Target, a penicillin-binding protein from Photorhabdus: MPPLRVTFIPYNSLEDVDDVINNYINENPDVWDEPENNFGIITIIYNGDLTEHELENEVEGILEASVVVEPI

Starting nanobody, numbered sequentially along the chain: QVQLVESGGGLVQAGGTLKLSCAASGSISSILLMAWYRQAPGKQRELVASIFSDGGAGYADSVKGRFTISKDNAENTLYLRMNSLKPEDTAVYYCKAYLKRGRRAALYWGQGTQVTVSS

Predicted starting complex, target first:
């Protein structure tokens, strides 16, 4: 499966999302790259077998943020 | 549909100042975050500055202290004031908006405006 980019945009600038994201990706370290946090915009590459829609459903709601999943 | 239109780019001498504008129009509903990106020839597009709807702002290290991001909520306009410009700031500057759509986001890009800084 081609890799997918997951982007989280927290609902406000004060959300501390790093621990939630790190805990989540560490449950499946083989399929997730290291996250990048650029001034509140968090991007993680997914290398597993879920489709875009399956991954959207899996990651939405893990934190207080809007999510975008897109192919690379 | 949302449209973002950048303006204010141009040619400026090193040490000079420019102010970029990005006007948002169309079906804008809930903006989570707006940002300026830039792309120099042969390089990847990079995030320059971002501002959340609550006013929290962040900057790339290369522009911190020289650039200021701001917004006018009444006019749905994003600004980037660029002081102490350097030749390495030469790039096409793009506006980007992230709008909340439930637990998803809609992404919109502007067309870009060229900034050229001569030495």
């Amino acid at each position: 499966m081609p890799p997918l980019r997951v982007t989280f945009i927290p609902y406000n600038s004060l959300e501390d999302v790093d621990d939630v994201i790190n805990n989540y990706i560490n449950e499946n370290p083989d399929v997730w790259d290291e996250p990048e946090n650029n001034f509140g915009i968090i991007t993680i590459i997914y290398n597993g077998d879920l489709t875009e829609h399956e991954l959207e459903n899996e990651v939405e709601g893990i934190l207080e943020a809007s999510v975008v999943v897109e192919p690379i | 549909q949302v449209q973002l239109v950048e303006s204010g780019g141009g040619l400026v001498q090193a040490g000079g100042t420019l102010k970029l504008s990005c006007a948002a129009s169309g079906s804008i509903s809930s903006i989570l975050l707006m940002a300026w990106y830039r792309q120099a020839p042969g390089k990847q597009r990079e995030l320059v500055a971002s501002i959340f709807s609550d006013g929290g702002a962040g900057y790339a290290d290369s522009v911190k202290g020289r650039f200021t991001i701001s917004k006018d909520n009444a006019e749905n306009t994003l600004y980037l004031r660029m002081n102490s410009l350097k030749p390495e700031d030469t790039a096409v500057y793009y506006c980007k908006a992230y709008l909340k759509r439930g637990r998803r986001a809609a992404l919109y890009w502007g067309q870009g405006t060229q900034v050229t800084v001569s030495s």

All structures and outcomes below were computed and have not been tested experimentally.

## Round 1: positions 33 and 103

Leu33Phe and Arg103Met replaced binder residues that lay against target Ile41 and Glu60, respectively. Enhanced binding was predicted, and both replacements were carried forward. The new residues kept those contacts, and Met103 retained a backbone hydrogen bond with target Val67, suggesting that this position did not need a positive charge. Nearby contacts shifted without clearly explaining the gain.

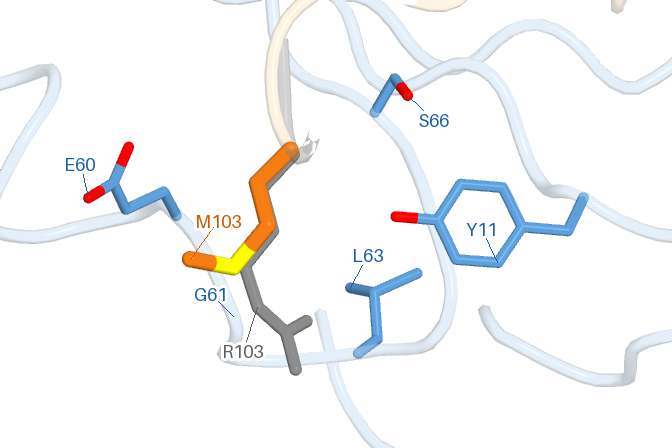
Arg103Met near target Tyr11, Glu60 and Ser66, with the old side chain gray, the new one orange and target residues blue. Only one of the repeated predictions is pictured each time, with dashes for its possible hydrogen bonds; the discussion ignores those that don't recur across predictions.

## Round 2: positions 50 and 54

Ser50Phe altered a contact with target Phe39, and Asp54Ser replaced a hydrogen-bond partner of target Ser13. The variant was predicted to underperform the running best by far. It could not be placed reliably, perhaps because phenylalanine crowded the interface or serine lacked aspartate's reach.

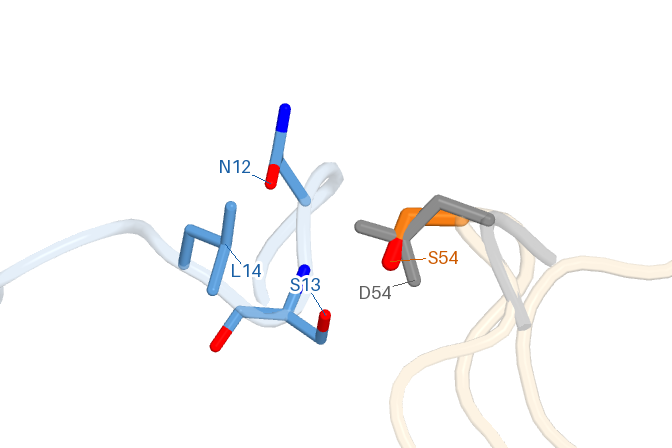
Asp54Ser, overlaid on the earlier pose, near target Asn12, Ser13 and Leu14.

## Round 3: positions 52 and 98

Phe52Thr removed a ring resting on target Pro10, Ser13, Gly40 and Ile41, and Tyr98Arg removed one on target Ile9 and Val68. The pair was expected to lower affinity sharply. No dependable binding geometry emerged, plausibly because polar side chains suited these largely nonpolar surfaces poorly.

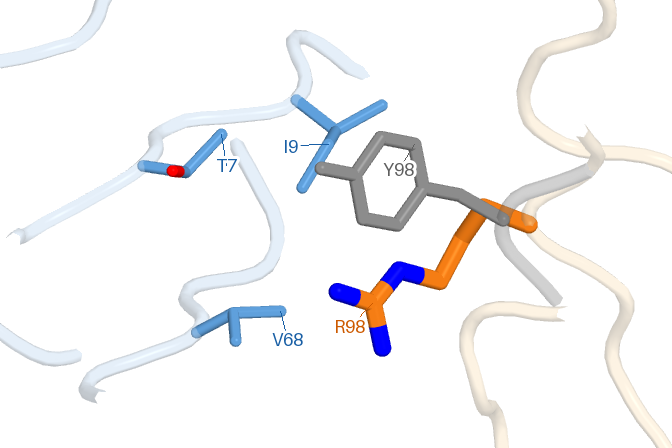
Tyr98Arg, overlaid on the earlier pose, near target Thr7, Ile9 and Val68.

## Round 4: positions 98 and 102

Tyr98Leu changed the residue covering target Ile9 and Val68, while Gly102Phe replaced a glycine whose backbone hydrogen-bonded to target Ser66. With both, the binder was expected to bind far less tightly. Its placement was uncertain, and losing either the flat ring or glycine's flexibility could have been responsible.

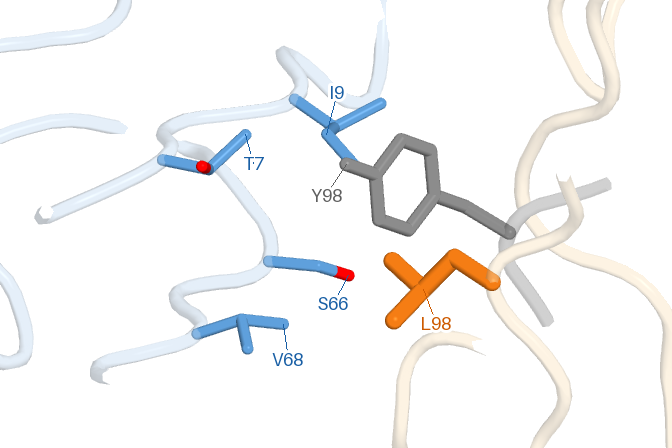
Tyr98Leu near target Thr7, Ile9, Ser66 and Val68.

## Round 5: positions 52 and 98

Phe52Gly and Tyr98Thr replaced the rings on the target's Pro10 and Ile9 patches, respectively. The modelled interaction lost much strength against the running best. The complex was poorly defined, probably because such small residues buried too little surface.

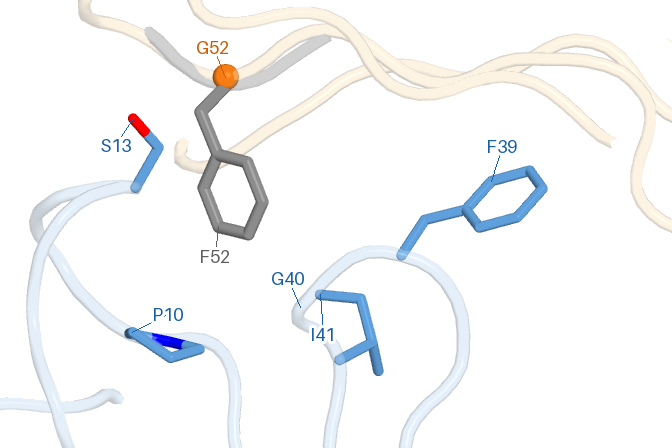
Phe52Gly, overlaid on the earlier pose, near target Pro10, Ser13, Gly40 and Ile41.

## Round 6: positions 54 and 58

Asp54Tyr changed the residue hydrogen-bonded to target Ser13, and Gly58Tyr one that grazed target Phe39. Severely impaired binding was predicted to follow. No trustworthy arrangement was found, and either bulky ring may have been hard to accommodate.

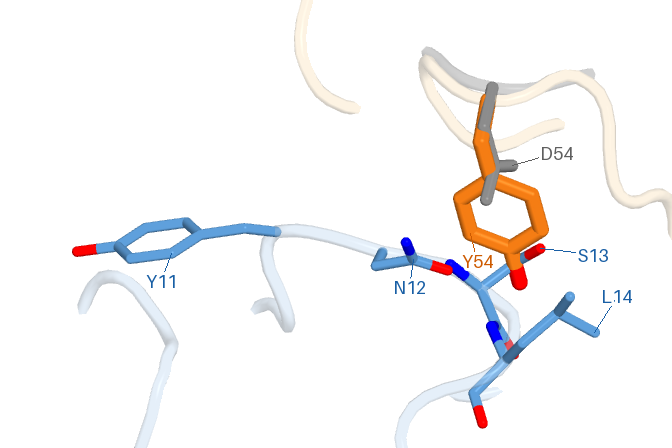
Asp54Tyr, overlaid on the earlier pose, near target Tyr11 through Leu14.

## Round 7: positions 50 and 56

Ser50Ala removed a hydroxyl beside target Phe39, and Gly56Asn added a side chain where the binder brushed target Ser13. In the prediction, this binder fell far short of the running best. Its contacts were unresolved, but CDR2 may have depended on the hydroxyl or on a backbone shape favored by glycine.

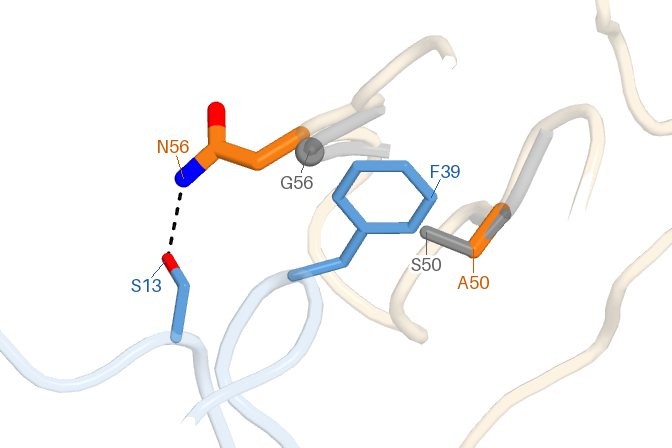
Ser50Ala and Gly56Asn near target Ser13 and Phe39.

## Round 8: positions 56 and 98

Gly56Ser altered the marginal contact with target Ser13, and Tyr98Phe took the hydroxyl off the ring on target Ile9 and Val68. Together they were expected to lower affinity greatly. No reliable contacts were available to explain so large an effect from such modest replacements.

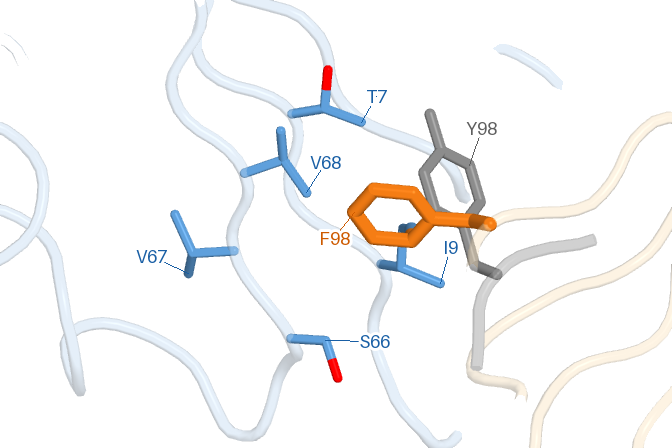
Tyr98Phe near target Thr7, Ile9, Ser66 and Val68.

## Round 9: positions 50 and 52

Ser50Leu and Phe52Ile replaced residues that together touched target Pro10, Ser13 and Phe39 through Ile41. With these, much weaker binding was expected. The binder's orientation was unsettled, suggesting that hydrophobicity could not substitute for shape here.

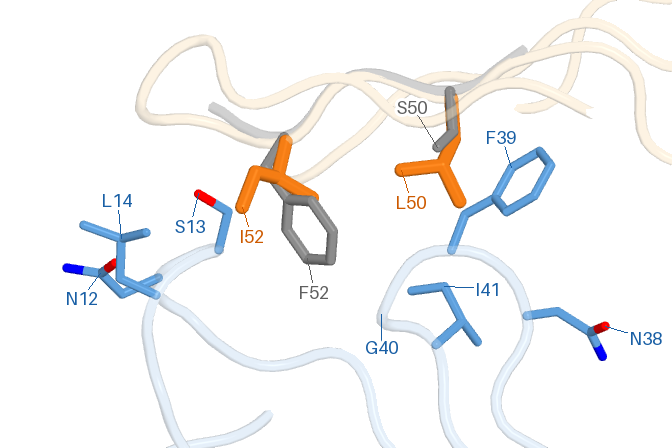
Ser50Leu and Phe52Ile, overlaid on the earlier pose, near target Ser13, Phe39, Gly40 and Ile41.

## Round 10: positions 103 and 104

Met103Phe changed the residue lying against target Glu60, and Arg104Tyr replaced an arginine salt-bridged to target Glu56 and Glu60. The computed interaction lost strength against the running best. Phe103 kept methionine's contacts, whereas Tyr104 rested on target Glu56 and Val67 without salt bridges, making the lost charge the likelier cause.

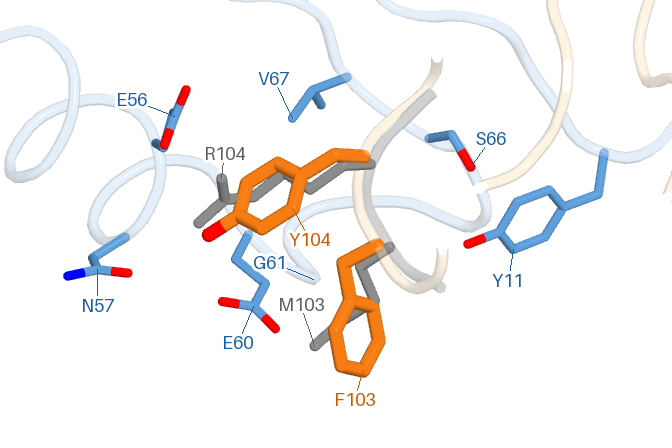
Met103Phe and Arg104Tyr near target Glu56, Asn57, Glu60 and Val67.

## Round 11: positions 52 and 54

Phe52Trp enlarged the ring on target Pro10, Ser13, Gly40 and Ile41, while Asp54Ser shortened the hydrogen-bond partner of target Ser13. The predicted effect was a large reduction in binding. The variant had no well-defined placement, possibly reflecting an oversized ring, lost hydrogen bonds or both.

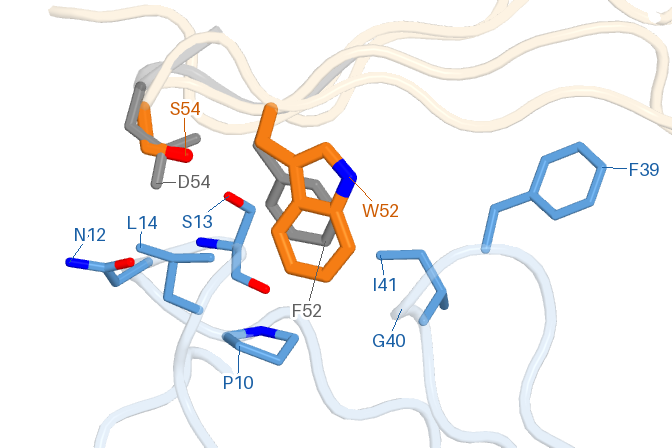
Phe52Trp and Asp54Ser, overlaid on the earlier pose, near target Pro10, Asn12, Ser13 and Gly40.

## Round 12: positions 33 and 107

Phe33Leu restored the original residue against target Ile41, and Leu107Gln replaced one lacking steady target contact. Enhanced binding was predicted, and the variant became the running best. Leu33 touched target Ile9 and Ile41, Gln107 hydrogen-bonded to target Glu70, and binder Ser50 regained a hydrogen bond to the target Phe39 backbone, lost in round 1. The added polar contacts probably helped, although neither replacement was tested alone.

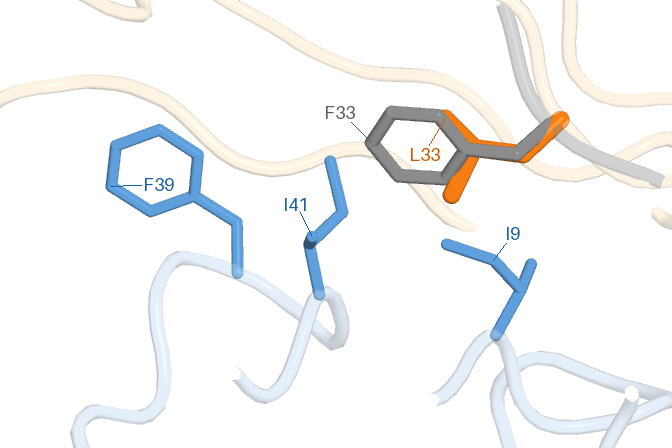
Phe33Leu near target Ile9, Phe39 and Ile41.

## Round 13: positions 50 and 105

Ser50Ile removed the hydroxyl bonded to target Phe39, and Ala105Tyr enlarged a residue whose backbone paired with target Val67. The pair was expected to lower affinity steeply. No credible docking emerged, perhaps because added bulk held the binder away from the target backbone.

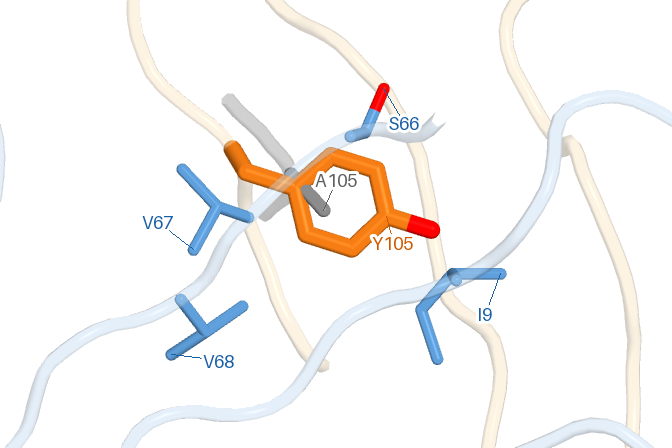
Ala105Tyr, overlaid on the earlier pose, near target Ile9 and Ser66 through Val68.

## Round 14: positions 104 and 107

Arg104Ile replaced the arginine engaging target Glu56, Asn57, Glu60 and Ser66, while Gln107Arg changed the partner of target Glu70. With both, the binder was expected to bind far less tightly. Arg107 touched target Val68 and formed a salt bridge with Glu70, but Ile104 only rested against target Glu56. The new bridge apparently could not offset the lost network.

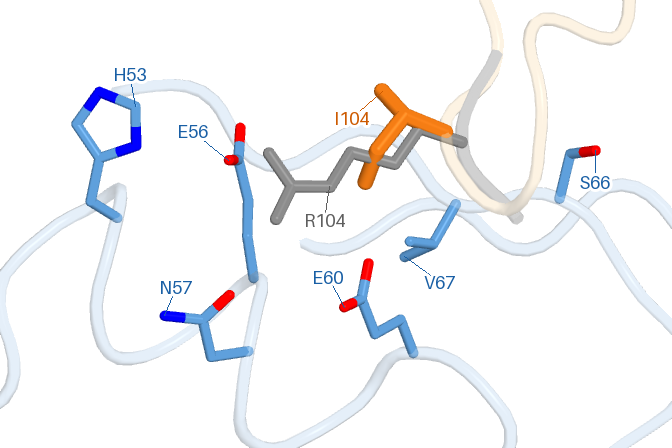
Arg104Ile near target His53, Glu56, Asn57 and Glu60.

## Round 15: positions 32 and 104

Leu32Tyr changed a contact with target Ile9 and Tyr11, and Arg104Met removed the charge facing target Glu56 and Glu60. The modelled interaction was far weaker than that of the running best. Its geometry was uncertain, with lost salt bridges and crowding by tyrosine both plausible causes.

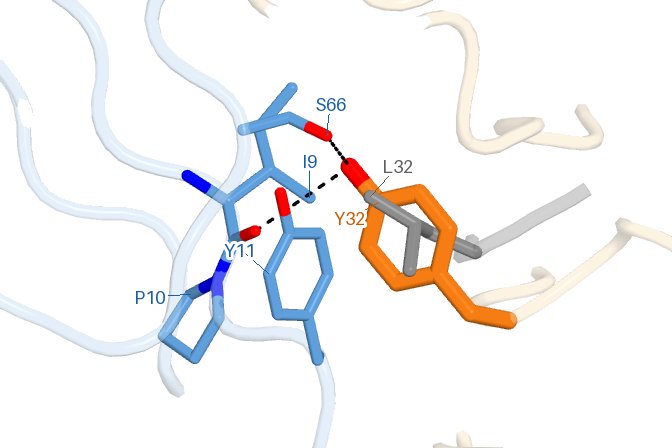
Leu32Tyr near target Ile9, Pro10, Tyr11 and Ser66.

## Round 16: positions 52 and 54

Phe52Met replaced the ring on target Pro10, Asn12, Ser13 and Gly40, and Asp54Asn neutralized the partner of target Ser13. Their predicted effect was to reduce binding. Met52 touched only target Asn12, and Asn54 made no consistent contact. These losses apparently outweighed gains elsewhere, including a hydrogen bond from the binder's Gly102 backbone to target Tyr11.

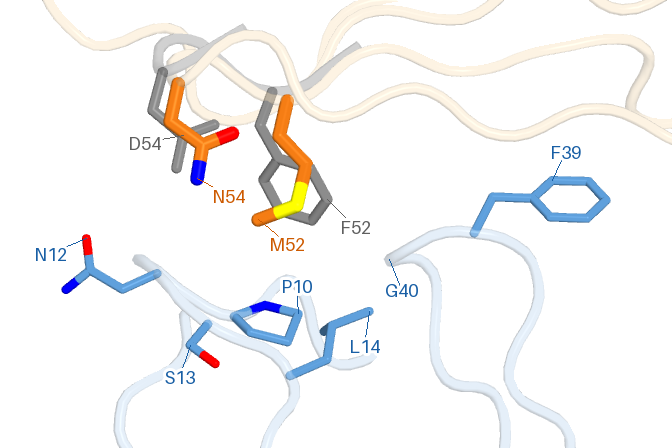
Phe52Met and Asp54Asn near target Pro10, Asn12, Ser13 and Gly40.

## Final design and target preferences

The best design overall came from round 12: QVQLVESGGGLVQAGGTLKLSCAASGSISSILLMAWYRQAPGKQRELVASIFSDGGAGYADSVKGRFTISKDNAENTLYLRMNSLKPEDTAVYYCKAYLKRGMRAAQYWGQGTQVTVSS

It differed from the start by Arg103Met and Leu107Gln and was predicted to bind far better, with moderate confidence in the modelled interface.

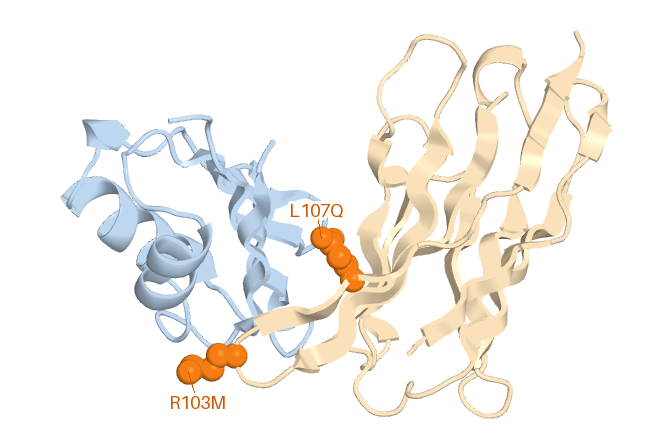
The final complex, with the target pale blue, the binder pale orange and side chains differing from the start as orange spheres.

The predictions favored nonpolar cover for target Ile9, Tyr11, Phe39, Ile41 and Val68, supplied mainly by binder Leu32, Leu33, Leu47 and the ring of Tyr98. In CDR2 they favored a small hydroxyl at 50 for the target Phe39 backbone, phenylalanine at 52 against target Pro10 and Gly40, and aspartate at 54 for target Ser13. In CDR3, they favored Met103 and Ala105 pairing through their backbones with target Val67, positively charged Arg104 bridging target Glu56 and Glu60, and polar Gln107 reaching target Glu70.

The predictions argued against removing the charge at binder position 104, replacing Ser50, Phe52, Asp54 or Tyr98 even conservatively, and enlarging Leu32, Ala105 or the glycines at 56, 58 and 102. Because replacements always came in pairs, these cautions were best supported at positions 50, 52, 54, 98 and 104, where several different side chains each accompanied weaker predicted binding.